# Designing a minibinder for a bacterial HEPN domain-containing protein

The target is a HEPN domain-containing protein from bacteria.

Target sequence: MSSPARSGKAGCCMSDLKCARLMLRSAEQDMRSLQILAAEGPEEGFGFHVQQAMEKAFKAWLALLGELYPLTHDLKTLLDRLAECGADVEPWREAERYTPYAVQFRYTGVDPETEAIDRVAAAEAVRTLLAKVAQQLVVAEGGAERG

Starting binder sequence: PESELSLEEVEEFFREFLEDTDGGDLDPEDRQILFQSYFDNMLMESFFEDGEDTPEDIELLESLIDSPEFQEIRDSGDVEAFLAFMEQVREARR

The two are predicted to dock like this:
């Protein structure tokens, strides 16, 4: 049959695995950056790397499900798409708060009234999400090899 | 306006905010990691902000990230070389 146990719409093909691998590799770099900034780095920079890591992880997750991900930085949109595909997204719904940081390199994205980031919790959420998606990549790669 | 973030603006933000806040306290290796992440993100942003992502775009992006030219830029942290590389990428995608 096809590679994964149940192929999605376009199926989880080699290009989906490549996309997921690319996204996760880049998200791991964002994880290293946010860890450097965690103690005393600027909040905009820390929040940017949290947002980037989350976005890439969600896009990798969608690619692993054989889905086209929306062209967006909006984390709520990505989570809603994952939920529509049957993924359990409730552990990551609080990530939606990081969407505004996607554009923090300009003075248009961060409201001074925005709640301060709990940096320990944010870093742990990113770490947990990346580990989860990386596990799913390993499973998908094993299935593709046997297909 | 959000889709119009220029690479020069991001470079300026990176330089101004990290140096002002950091005060020069970061190890050179940590600073390099931040520049590498910044370069990766800006390259990926140019693909996603255009709204033209296709499977071919993803393959091109991966090949650019893995290219010896980009890897040398990442290792050196040479912002001017990075900006020149990004201009070449934009021209190639027209």

All structures and effects on binding described here come from computational prediction, not from experiment.

## Trial 1: I58R+L61W

In the binder's third helix, I58 rests against target C19 and L61 against target L22.

The variant is predicted to bind better and becomes the working design. R58 keeps the C19 contact and adds a salt bridge to target D16, while W61 spans target L22 and M23. Charge pairing and broader hydrophobic coverage could both contribute, apparently outweighing losses such as the salt bridge from binder E62 to target K18.

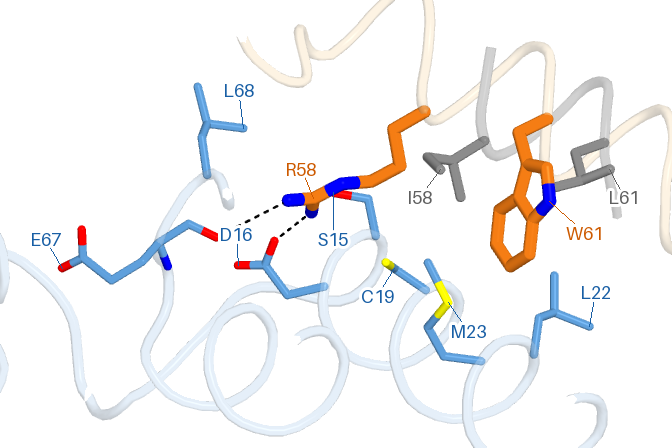
I58R+L61W near target D16, C19, L22 and M23, with old side chains in gray, new ones in orange and target residues in blue. Only one of the repeated predictions is pictured each time, with dashes for its possible hydrogen bonds; the description keeps to bonds found in a majority of the models.

## Trial 2: F17Y+W61F

Binder F17, in the first helix, only grazes target H49. W61 covers target L22 and M23.

Predicted binding is reduced. Y17 hydrogen-bonds to H49 and meets target L37 and F105, but F61 has no consistent contact. The smaller ring probably cannot cover the patch as tryptophan does, although the two substitutions are not tested separately.

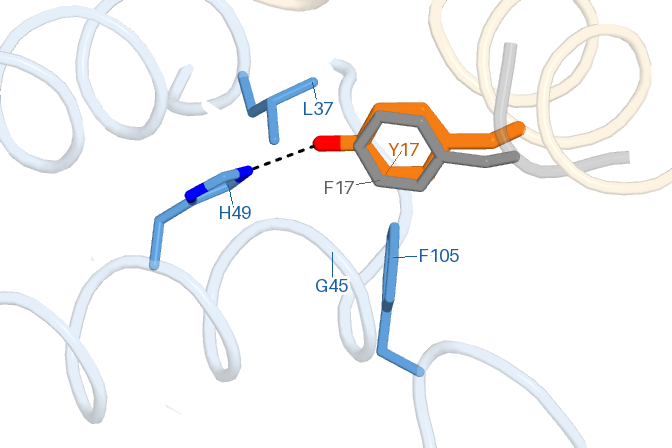
F17Y with target L37, H49 and F105.

## Trial 3: N41I+E49A

N41, in the binder's second helix, hydrogen-bonds to target D30 and K56 and lies against target F48 and Q52. Binder E49, in a loop, brushes target L71.

Predicted binding is essentially unchanged, so neither substitution is kept. I41 retains the packing without the hydrogen bonds, and A49 falls out of contact. Those bonds may be dispensable, or burying a hydrophobic side chain may compensate for them.

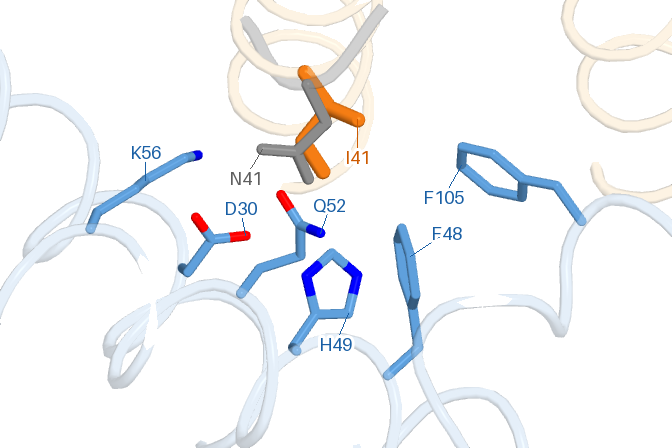
N41I among target D30, F48, Q52 and K56.

## Trial 4: F47H+I65L

Binder F47, at the end of the second helix, makes marginal contact with target L71. I65, in the third helix, sits against target L22.

The calculation shows no clear preference, and the working design stands. H47 settles against L71, while L65 loses its hold on L22, so gain and loss may cancel. The hydrogen bond from binder E62 to the backbone of target C19 also disappears, with no evident net cost.

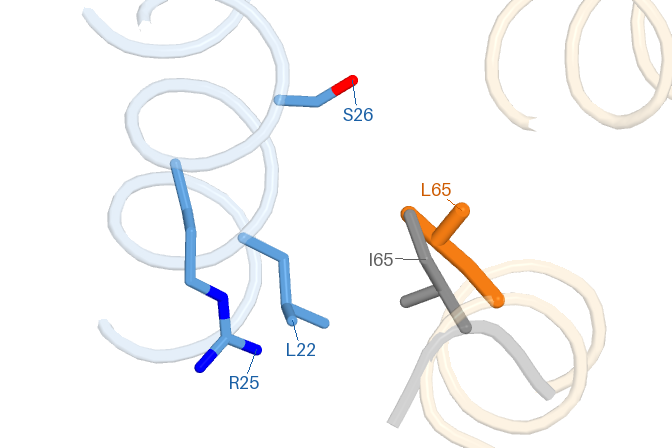
I65L beside target L22, R25 and S26.

## Trial 5: N41M+R58M

Binder N41 bonds to target D30 and K56 and contacts target F48 and Q52. R58 pairs with target D16 and leans on target C19.

This variant is predicted to bind far worse. It cannot be placed reliably on the target, so its contacts are unknown. Since isoleucine was tolerated at 41, losing the asparagine's hydrogen bonds is unlikely to be the whole explanation. Removing the charge at 58, or fitting a longer side chain at 41, may be responsible.

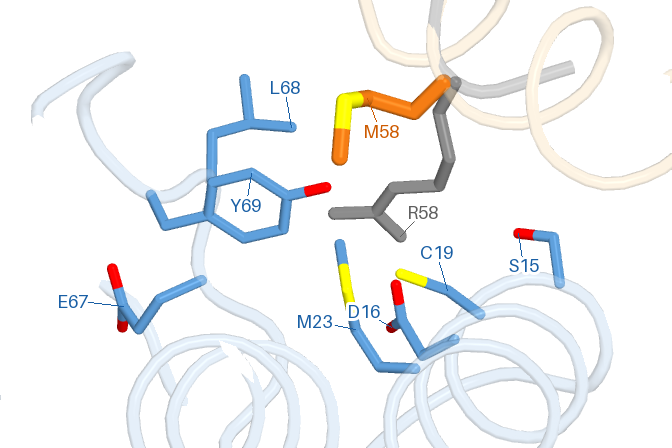
R58M near target D16, C19 and E67, with the variant overlaid on the working design's pose.

## Trial 6: D40V+E62Y

In the second helix, binder D40 hydrogen-bonds to target S26. In the third, E62 lies along target K18, C19 and L22 and bonds to the C19 backbone.

The calculation disfavors the pair. V40 only skims target S26 and Q29, and Y62 keeps K18 and L22 but leaves C19. Losing polar contacts on both helices is a plausible cause, though trial 4 suggests that the C19 bond alone is not decisive.

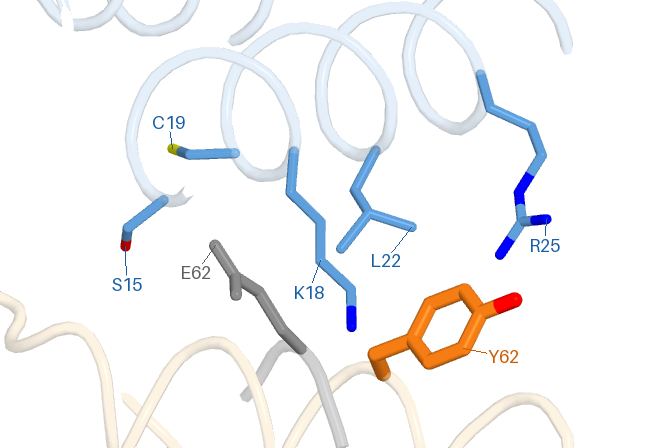
E62Y with target K18, C19 and L22.

## Trial 7: I33F+I65V

Binder I33, early in the second helix, nestles against target R32 and I36. I65 contacts target L22.

Predicted binding is reduced. F33 extends its contacts to target Q29 and S33, but binder Q36 and S37 both lose theirs with Q29, and V65 scarcely reaches L22. Because trial 4 gave up the L22 contact without net harm, the bulky ring may be the problem, perhaps by crowding its neighbors.

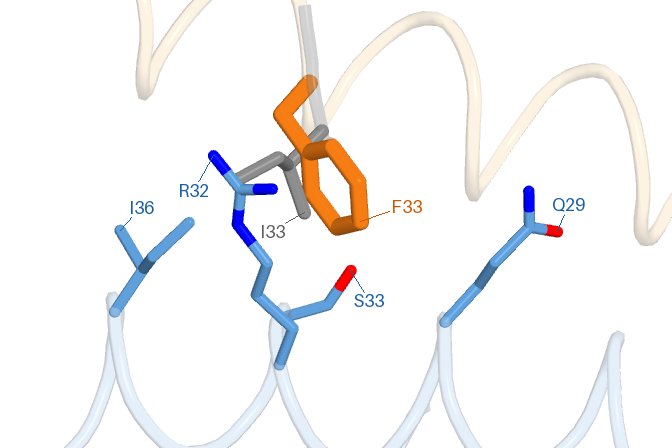
I33F beside target Q29, R32, S33 and I36.

## Trial 8: F13V+D30Q

F13, in the binder's first helix, lies on target F105 and R106. Binder D30, in the second helix, touches target I36.

The variant is predicted to bind about as well as the working design and is set aside. Q30 preserves the I36 contact, while V13 makes no lasting contact. The ring at 13 therefore seems to contribute little.

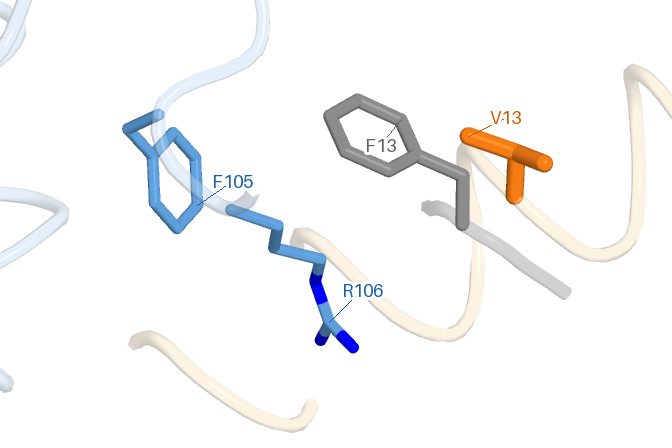
F13V opposite target F105 and R106.

## Trial 9: L34R+Y38E

Both positions are in the binder's second helix. L34 rests on target S33 and L37, whereas Y38 has no persistent contact with the target.

The calculation strongly disfavors this variant and finds no dependable binding arrangement. Placing a charge against hydrophobic target L37 would probably be costly. Glutamate at 38 might also disturb the binder's own packing, and the two effects cannot be separated.

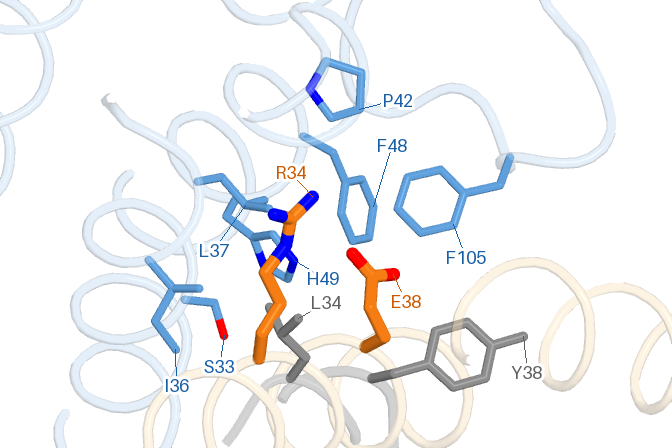
L34R+Y38E near target S33, L37, F48 and H49, with the variant superimposed on the working design's pose.

## Trial 10: F13L+E45N

Binder F13 contacts target F105 and R106. E45, late in the second helix, hydrogen-bonds to target H73.

Predicted binding holds level, and the working design is retained. L13 just brushes its partners, and N45 touches H73 without bonding to it. Neither the ring nor this hydrogen bond appears essential.

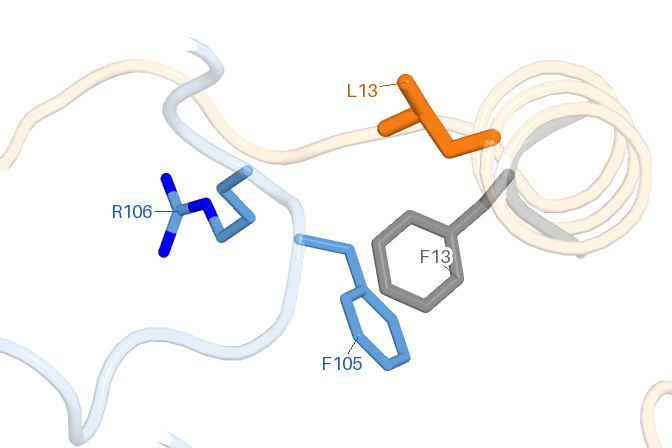
F13L with target F105 and R106.

## Trial 11: Q36R+F48L

Binder Q36, in the second helix, hydrogen-bonds to target Q29. Binder F48, in the following loop, lies across target L71, T72 and H73.

There is little change in predicted binding, and the pair is not adopted. L48 keeps only L71, suggesting that the aromatic ring is not needed. R36 loses the hydrogen bond and sits near the like charge of target R32, while binder R74 approaches target R25. The contacts do not explain why this costs so little.

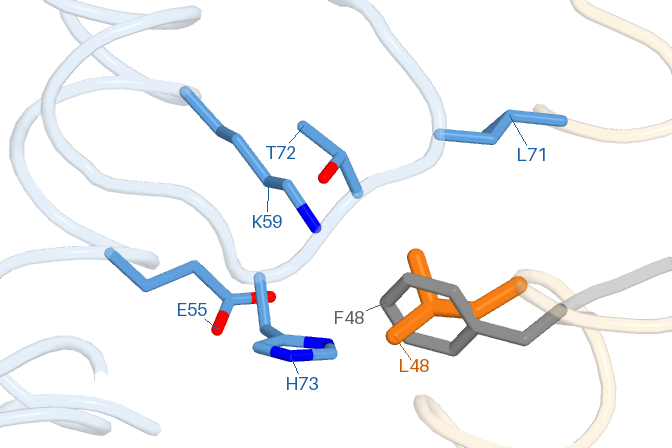
F48L alongside target L71, T72 and H73.

## Trial 12: L5A+F13P

L5, in the binder's N-terminal loop, grazes target R106. F13 rests on target F105 and R106.

The calculation rates the variant about equal, so the working design stays. A5 is out of contact, and P13 only skims target Y107. Tolerance even of proline, which usually disrupts helices, suggests that this end of the binder is peripheral to the interface.

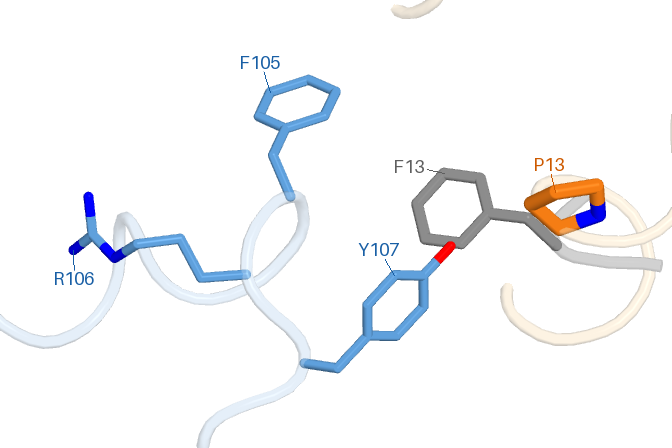
F13P near target F105, R106 and Y107.

## Trial 13: G24L+M44L

Binder G24, in the loop after the first helix, has no regular target contact. M44, in the second helix, reaches target M23 and K56.

The variant is predicted to bind worse, and the binder shifts position. L24 meets target E40 and G41, while L44 keeps K56 but loses M23. Binder E16 gains a salt bridge to target R106 and binder Y38 a hydrogen bond to target H49, but other contacts vanish. Either the new bulk at 24 or the shorter reach at 44 could be unsettling the fit.

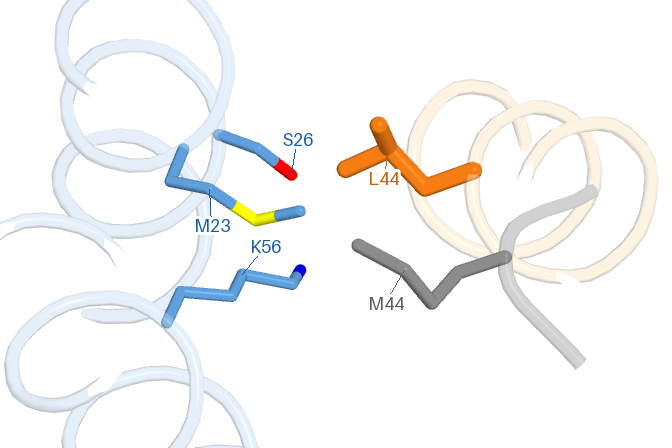
M44L with target M23, S26 and K56.

## Trial 14: S37D+E62D

Binder S37, midway along the second helix, touches target Q29 and hydrogen-bonds to target S33. E62 contacts target K18, C19 and L22 and bonds to the C19 backbone.

Predicted binding is greatly reduced. D37 hydrogen-bonds to target S33 and H49 but presses its negative charge against target D30. The shorter D62 keeps its packing and loses the backbone bond. Since that bond was expendable in trial 4, repulsion at 37 is the likelier cause.

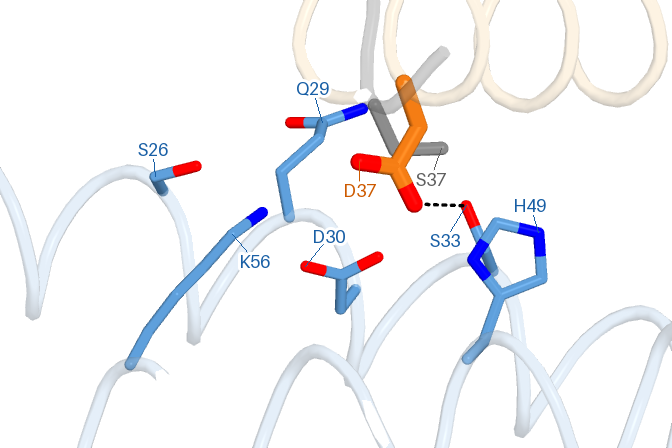
S37D among target Q29, D30, S33 and H49.

## Trial 15: F48N+D53E

Both residues are in the loop between the binder's second and third helices. F48 covers target L71, T72 and H73. D53 lies against target Y69, and their backbones share a hydrogen bond.

The calculation favors this variant, which becomes the working design. N48 hydrogen-bonds to H73 and the T72 backbone. E53 keeps the backbone bond, adds another hydrogen bond to Y69 and reaches target L68, which binder P55 now also contacts. Specific polar pairing probably suits this target loop better than a ring laid over it, though neither substitution can be credited alone.

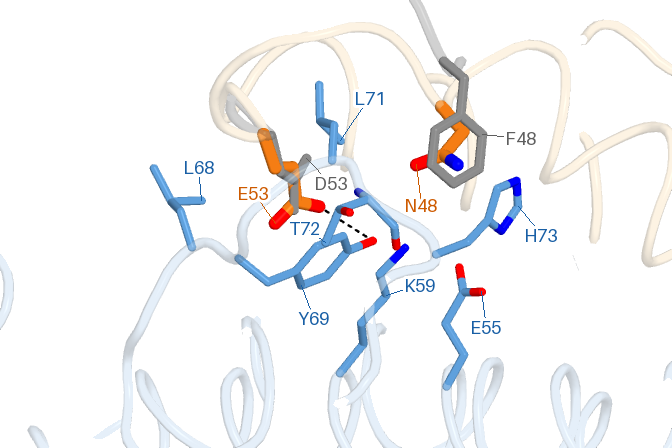
F48N+D53E along target L68, Y69, L71, T72 and H73.

## The resulting design

The best design carries F48N+D53E+I58R+L61W. It is predicted to bind far better than the starting binder, with a confidently modelled interface.

Final binder sequence: PESELSLEEVEEFFREFLEDTDGGDLDPEDRQILFQSYFDNMLMESFNEDGEETPEDRELWESLIDSPEFQEIRDSGDVEAFLAFMEQVREARR

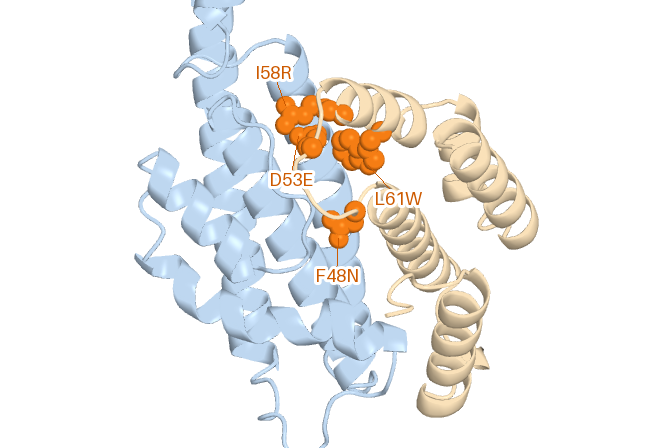
The complete final complex, with the target in pale blue, the binder in pale orange and the side chains that differ from the start as orange spheres.

## What this target wants from a binder

The modelled interface rests on the binder's second and third helices and the loop joining them. Because substitutions come in pairs, the preferences at individual positions are inferences.

On the third helix, the predictions favor a positive side chain at 58 to pair with target D16 and a large aromatic at 61 to cover target C19, L22 and M23, with glutamate retained at 62. In the loop, they favor hydrogen-bonding side chains, N48 and E53, facing the target stretch from L68 to H73.

On the second helix, they favor keeping aliphatic I33 and L34 against target I36 and L37, a small neutral residue at 37, a hydrogen-bond partner for target S26 at 40, and methionine's reach at 44. Position 41 accepts asparagine or isoleucine, and position 13 in the first helix tolerates varied side chains.

The predictions argue most strongly against a negative charge beside target D30, charges at binder 34 and 38 together, and methionines at 41 and 58 together. Extra bulk at 24 or 33 and a smaller ring at 61 also appear in disfavored variants, each of which gains contacts somewhere yet is predicted to bind worse.